The target is a winged helix-turn-helix transcriptional regulator from Eubacteriales.

Target sequence: MKHYTLPHQHGQSMSQLVEHIPDSEDFQIIANIFKQLSDPTRIRIFWILCHCEECVINISAMMEMSSPAVAHHLRLLRSSGLIESRREGKETYYRASQSSEAQSLHHMIEQMMDISCIHGNEHHQLPTV

Starting binder: SKEELQESKELVKIILKKALGDDAKKHQKIAMDIADEVFDENPNGTLEDIERSVLKQIWEAILKGDSDKIFAGMMLLLVVQIVIKLN

Structure prediction before any mutation:
Amino acid sequence: MKHYTLPHQHGQSMSQLVEHIPDSEDFQIIANIFKQLSDPTRIRIFWILCHCEECVINISAMMEMSSPAVAHHLRLLRSSGLIESRREGKETYYRASQSSEAQSLHHMIEQMMDISCIHGNEHHQLPTV
Amino acid sequence: SKEELQESKELVKIILKKALGDDAKKHQKIAMDIADEVFDENPNGTLEDIERSVLKQIWEAILKGDSDKIFAGMMLLLVVQIVIKLN
Repeated sequence: MKHYTLPHQHGQSMSQLVEHIPDSEDFQIIANIFKQLSDPTRIRIFWILCHCEECVINISAMMEMSSPAVAHHLRLLRSSGLIESRREGKETYYRASQSSEAQSLHHMIEQMMDISCIHGNEHHQLPTV
Repeated sequence: SKEELQESKELVKIILKKALGDDAKKHQKIAMDIADEVFDENPNGTLEDIERSVLKQIWEAILKGDSDKIFAGMMLLLVVQIVIKLN
């Protein structure tokens, strides 16, 4: 962790807190993941895949989108490490990664739904845009 | 206290500027505007009240399809959560 000199000092505890702030490179890694998720359609696809494992055809039906459009979002989610795929026969199935990053993002989405009076057991849907 | 909340607001803005850097000036401005709004709406609140208000802003951005605000809001949320843990 890098040491920072604050422009204005507000006491000793502020200096100690600054020493624990992640550096810019760590923030950039996180920012790249957030940027890939910052699309309403991609958030909904990710949320679905947090709850089930599905192929493109079924995701396309759920999203009311074409398979090529869904495949585009799946490629972006996979390249950022938020989802995984497996092949079974002629089909490719997708699911949310078990990584700590994907689990934390799933939790954040559930928090937003809960604050907006949307509860997980009520089959609520994110907007399609 | 109000003084502690104001100090936390200043710290959030400092960290947010570093987190988004010079390459994301549009998102930095959006995140700063969200921060100003949520702190103004919670003048007697806790940092947890601030966090809840940020989550509401992100959700509203999702409903509107505003991808820039979604990203800026998520970065602000991360920074607020860091400051909560540091306290």

Every structure and outcome here comes from computation, and none is measured.

## Round 1

Problem: Do the binder replacements H27→E and W59→K leave predicted affinity intact?

Solution: Yes, it is about the same, and the starting design stays. K59 keeps the target's M112 but loses tryptophan's contacts with M113, S116, I118 and L126. E27 gains a salt bridge to target K35, which may offset that loss.

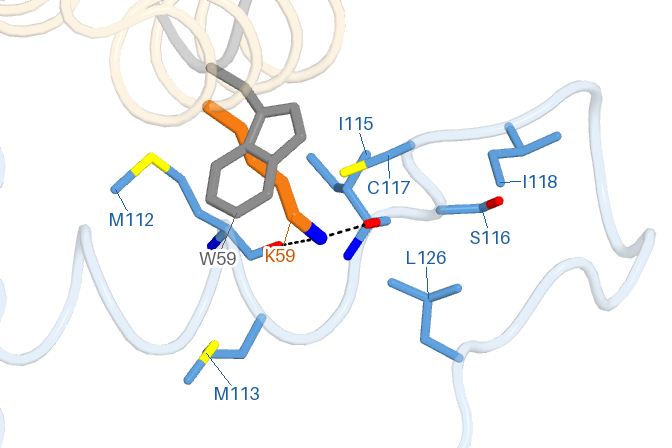
W59→K near target M112, S116 and L126, with the old side chain gray, the new one orange and target residues blue. Here and below, any dashes link polar atoms that lie close in one sampled model; the text counts only contacts that most of the models share.

## Round 2

Problem: Would you expect L78→Y to loosen the binder's hold?

Solution: No, the predicted hold tightens, and Y78 is carried forward. Both residues reach from helix 4 to the target's F27, I30 and F34. The larger aromatic ring probably fills this hydrophobic patch more fully.

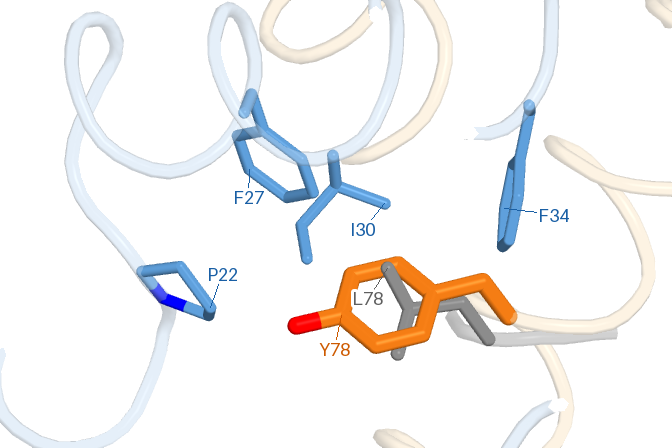
L78→Y beside target F27, I30 and F34.

## Round 3

Problem: Is the S8→N variant predicted to bind better or worse than the best design so far?

Solution: Neither; it is about the same, so S8 stays. This helix 1 position has no lasting target contact with either side chain.

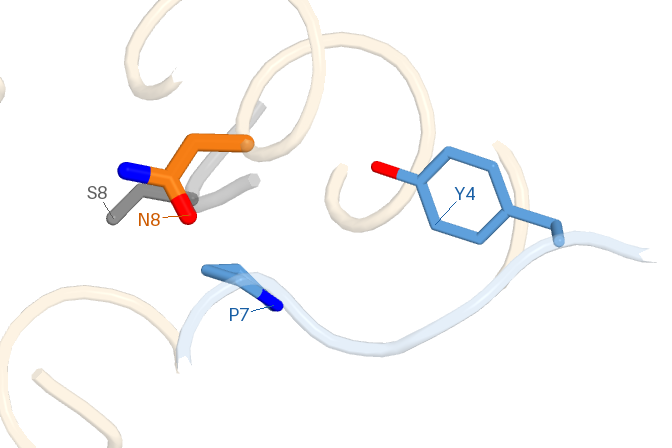
S8→N with target Y4 and P7.

## Round 4

Problem: If E51→D and M74→I were made, would predicted binding suffer?

Solution: Yes, severely, and both are discarded. E51 in helix 3 has no stable target partner, while M74 in helix 4 lies against target F34 and M108. Branched isoleucine may fit poorly there, but the complex cannot be modelled reliably enough to tell.

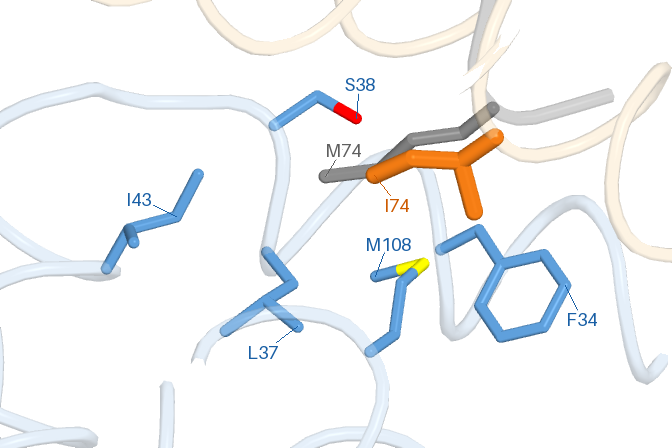
M74→I near target F34 and M108.

## Round 5

Problem: Do M32→F and M74→W leave computed affinity intact?

Solution: No, it actually increases, and both are kept. W74 retains the target's F34 and M108, adds L37, L105, I109 and M112, and hydrogen-bonds to the L37 backbone. Binder position 32 stays off the interface. A better-filled hydrophobic pocket is a plausible explanation, though neither replacement is tested alone.

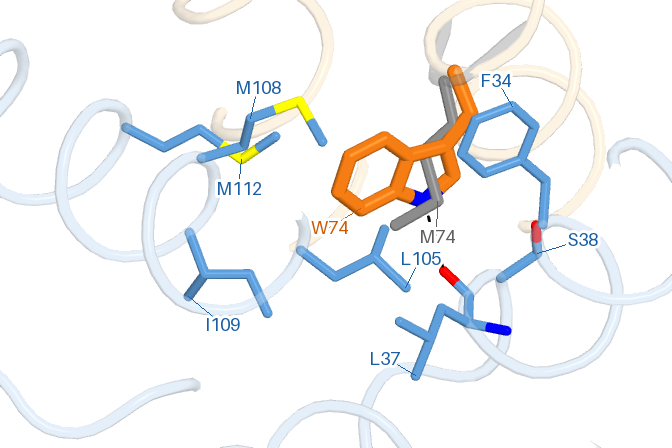
M74→W among target F34, L37, L105, M108, I109 and M112.

## Round 6

Problem: Would you expect Y78→H with I82→R to loosen the hold?

Solution: Yes, the predicted hold loosens greatly, and neither is kept. Y78 and I82 cover the target's nonpolar patch around F27, and the variant has no dependable placement. Burying polar histidine and charged arginine there is probably costly.

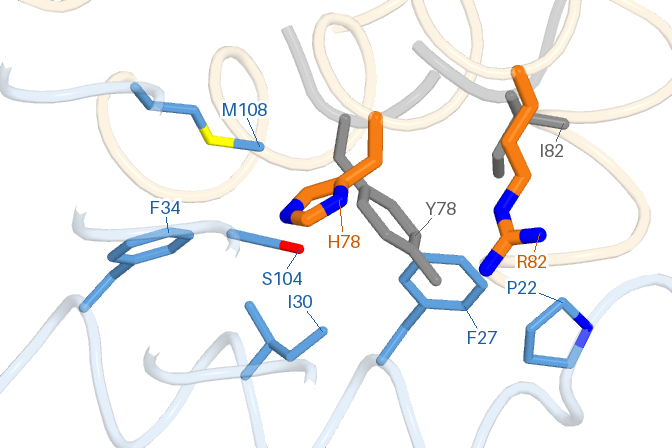
Y78→H and I82→R near target P22, F27, I30 and F34.

## Round 7

Problem: Would Y78→I with L86→Y bind better or worse than the best design so far?

Solution: Worse, by prediction, so both are dropped. I78 keeps target F34 but loses F27 and I30, while Y86 meets target L17 and H20 just as leucine does. The contacts suggest that isoleucine's shorter reach is the cost.

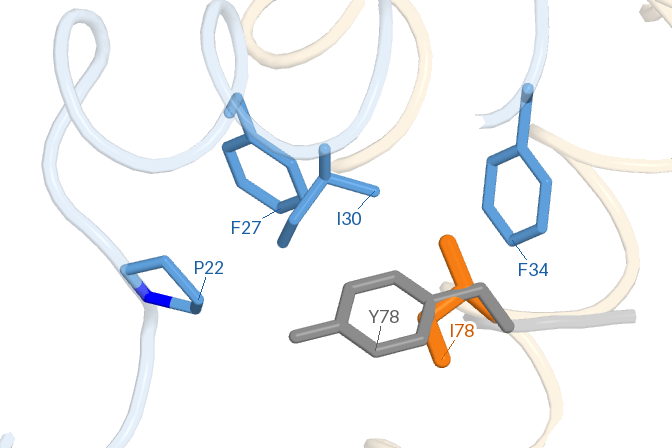
Y78→I beside target F27, I30 and F34.

## Round 8

Problem: If I70→S were made, would modelled binding suffer?

Solution: Yes, greatly, so I70 stays. From helix 4, isoleucine rests against target S38 and P40. Serine hydrogen-bonds to S38 and touches F34, but loses P40 as the binder shifts. Isoleucine's nonpolar bulk may help seat the helix.

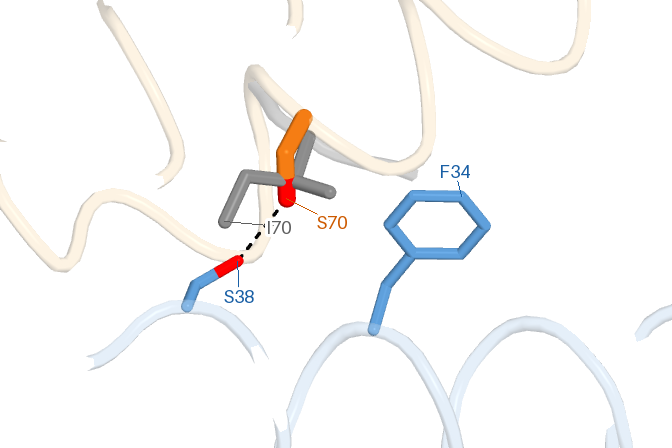
I70→S near target F34 and S38, with the old binder overlaid on the new pose.

## Round 9

Problem: Does F71→Q leave predicted affinity intact?

Solution: Yes, it is essentially intact, and F71 remains. The ring, on helix 4, lies against target A31, F34 and K35, whereas glutamine meets K35 and S38. New contacts from binder S67 and M75 may compensate.

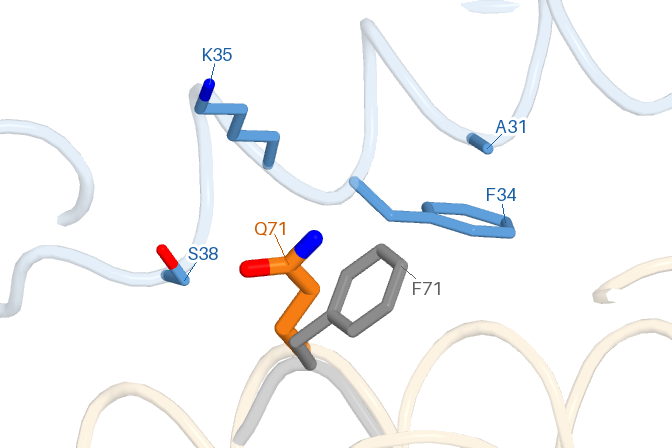
F71→Q with target A31, F34, K35 and S38.

## Round 10

Problem: Would you expect L86→F to loosen the hold?

Solution: No, the computed hold is about the same, and L86 stays. Both residues meet target L17 and H20 at the end of helix 4, where extra bulk apparently adds little.

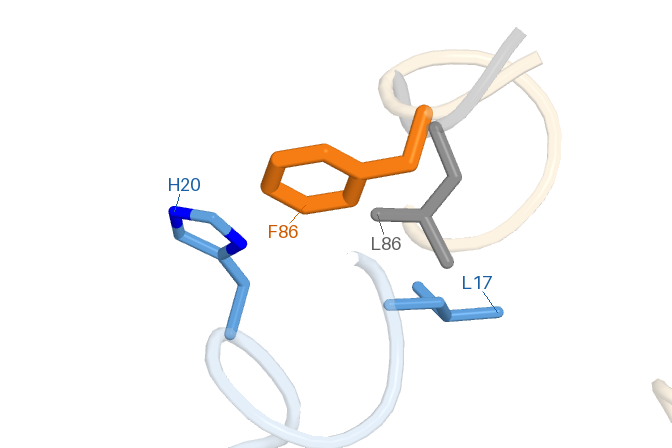
L86→F beside target L17 and H20.

## Round 11

Problem: Is the Q81→L variant expected to bind better or worse than the best design so far?

Solution: Neither, so Q81 stays. Both side chains only graze target M108 from helix 4, probably too lightly for hydrophobicity to matter.

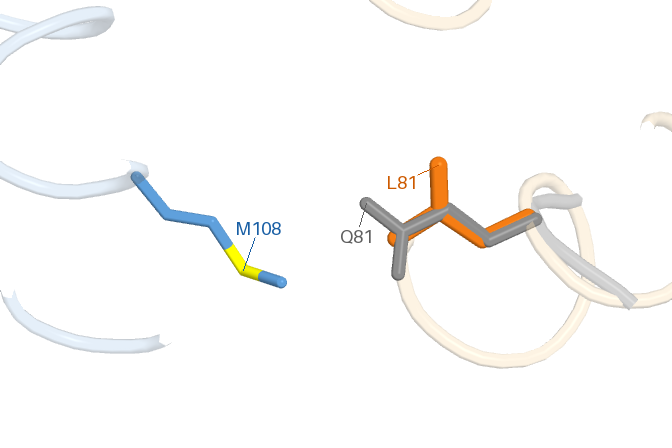
Q81→L near target M108.

## Round 12

Problem: If I70→M were made, would predicted binding suffer?

Solution: Yes, sharply, and it is rejected. Isoleucine's fit against target S38 and P40 gives way to glancing contacts with P40 and I43. Since methionine is also hydrophobic, the compact, branched shape seems to matter.

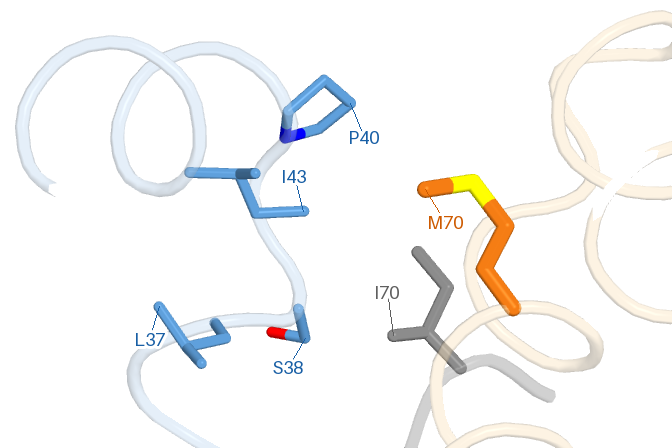
I70→M near target S38, P40 and I43.

## Round 13

Problem: Do W74→M and Y78→A leave modelled affinity intact?

Solution: No, it drops steeply, and both aromatics stay. M74 reaches only target F34 and M108 and lacks the hydrogen bond to L37, while A78 merely brushes F34. Both hydrophobic sites are probably underfilled.

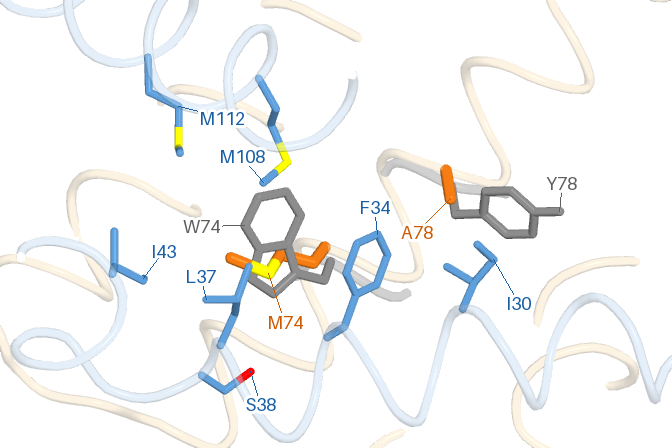
W74→M and Y78→A among target I30, F34, L37 and M108.

## Round 14

Problem: Would you expect K18→L with W59→I to loosen the hold?

Solution: Yes, the predicted hold is far looser, and neither is adopted. In helix 1, L18 loses lysine's hydrogen bond to target Y4. In helix 3, I59 meets target M112 and I115 but gives up M113, S116 and L126. Binder W74 also loses target L37 and L105. Any of these losses could contribute.

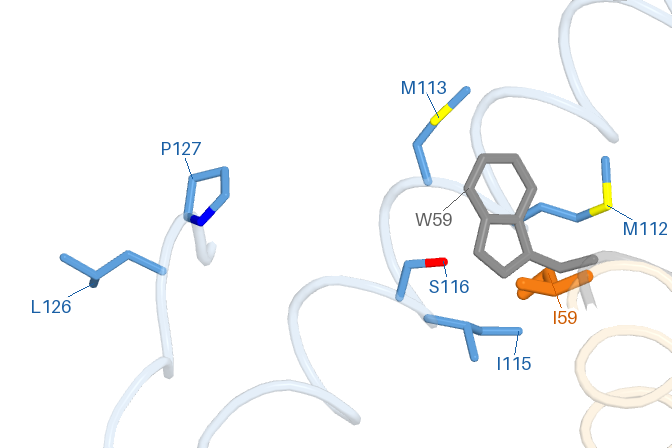
W59→I near target M112, I115, S116 and L126.

## Round 15

Problem: Would R52→W with I70→M bind better or worse than the best design so far?

Solution: Far worse, by prediction, and both are dropped. R52 in helix 3 leans on target I115, and I70 on target S38 and P40, but the variant's placement is too uncertain to read. I70→M is harmful alone and may suffice to explain this.

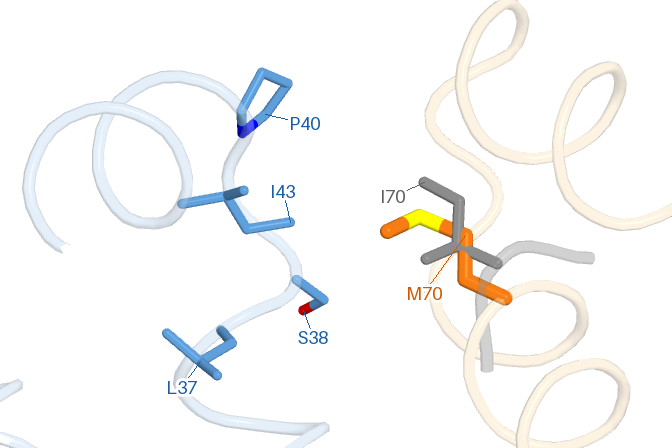
I70→M with target L37, S38, P40 and I43.

## Round 16

Problem: If F71→Y and Y78→F were made, would computed binding suffer?

Solution: No, it holds steady, and the best design so far stands. Y71 keeps target A31, F34 and K35, and F78 keeps target F27, I30 and F34. At binder position 78, the ring apparently matters more than the hydroxyl.

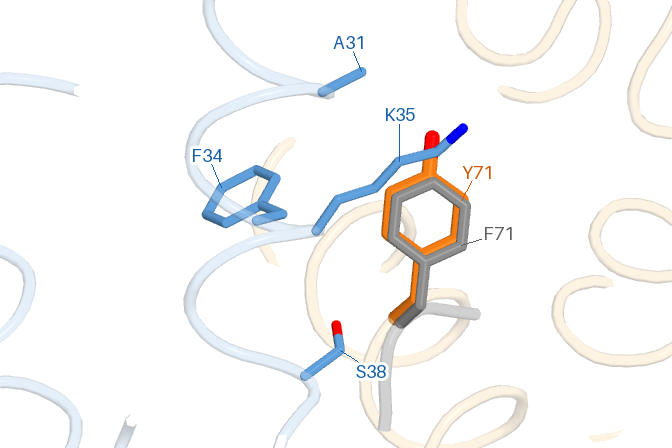
F71→Y beside target A31, F34 and K35.

## Round 17

Problem: Do L63→Q and L86→F leave predicted affinity intact?

Solution: Yes, it is about level, and neither is carried forward. L63 in helix 3 rests on target P127, which Q63 only skims, suggesting a dispensable contact. F86 again keeps target L17 and H20.

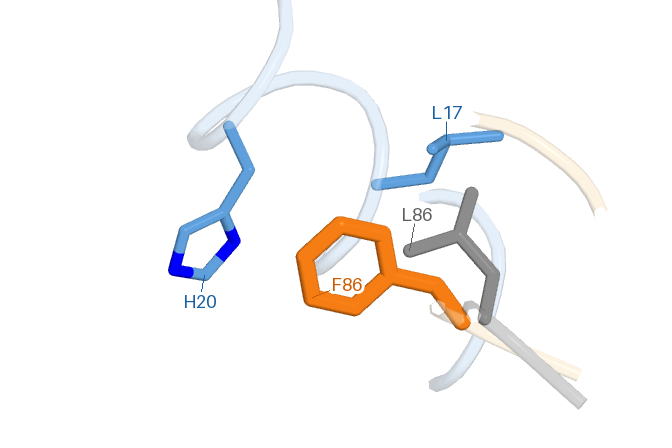
L86→F with target L17 and H20.

## Round 18

Problem: Would you expect L77→Y to loosen the hold?

Solution: Yes, the modelled hold loosens greatly, so L77 stays. Both residues contact target M108, but binder W74, one helical turn away, loses target L37 and L105. Tyrosine's bulk may keep it from settling into its pocket.

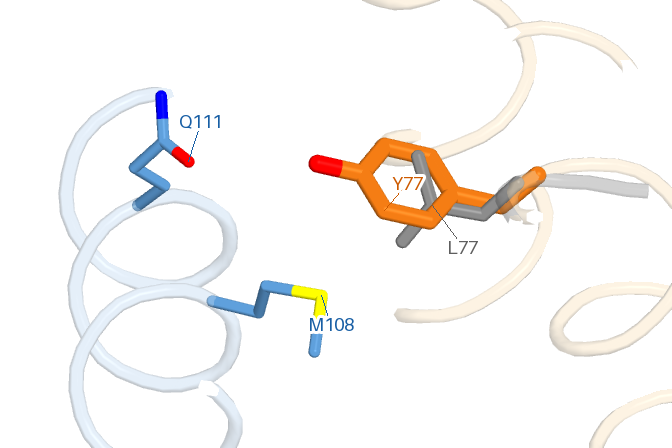
L77→Y near target M108 and Q111.

## Round 19

Problem: Would L55→K with Y78→V bind better or worse than the best design so far?

Solution: Predicted binding is far worse, and neither is kept. K55 in helix 3 retains target M112 and I115 and gains a hydrogen bond to Q111, but brings charge to a largely nonpolar surface. V78 loses target F27, and binder W74, M75 and L77 also shed contacts. Either replacement could be responsible.

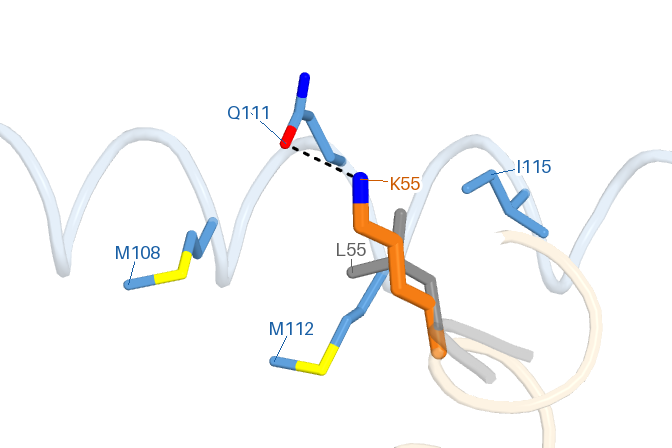
L55→K beside target Q111, M112 and I115.

## The design and its lessons

The best design overall carries M32→F, M74→W and L78→Y, and is predicted to bind far better than the start, with a confidently modelled interface.

Final binder: SKEELQESKELVKIILKKALGDDAKKHQKIAFDIADEVFDENPNGTLEDIERSVLKQIWEAILKGDSDKIFAGWMLLYVVQIVIKLN

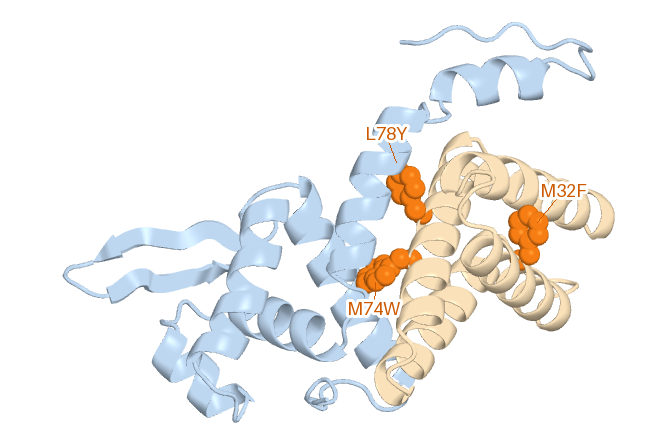
The final complex, with the target pale blue, the binder pale orange and side chains that differ from the start as orange spheres.

The predictions favor a closely fitted hydrophobic face on binder helix 4. They prefer an aromatic ring at 78 against target F27, I30 and F34, and isoleucine at 70 against target S38 and P40. Tryptophan at 74 appears to suit the pocket between target F34, L37 and M108, although its gain comes together with F32. Beside it, leucine is preferred to tyrosine at 77.

Binder L55 and W59 cover the target helix around M112, and binder K18 reaches target Y4. These are sensible to retain, though they change only in paired replacements. Binder positions 8, 63, 71, 81 and 86 show some tolerance.

The predictions argue against serine or methionine at 70 and added bulk at 77. On the weaker evidence of paired replacements, they also discourage shrinking 74 or 78, and placing charge at 55 or 82.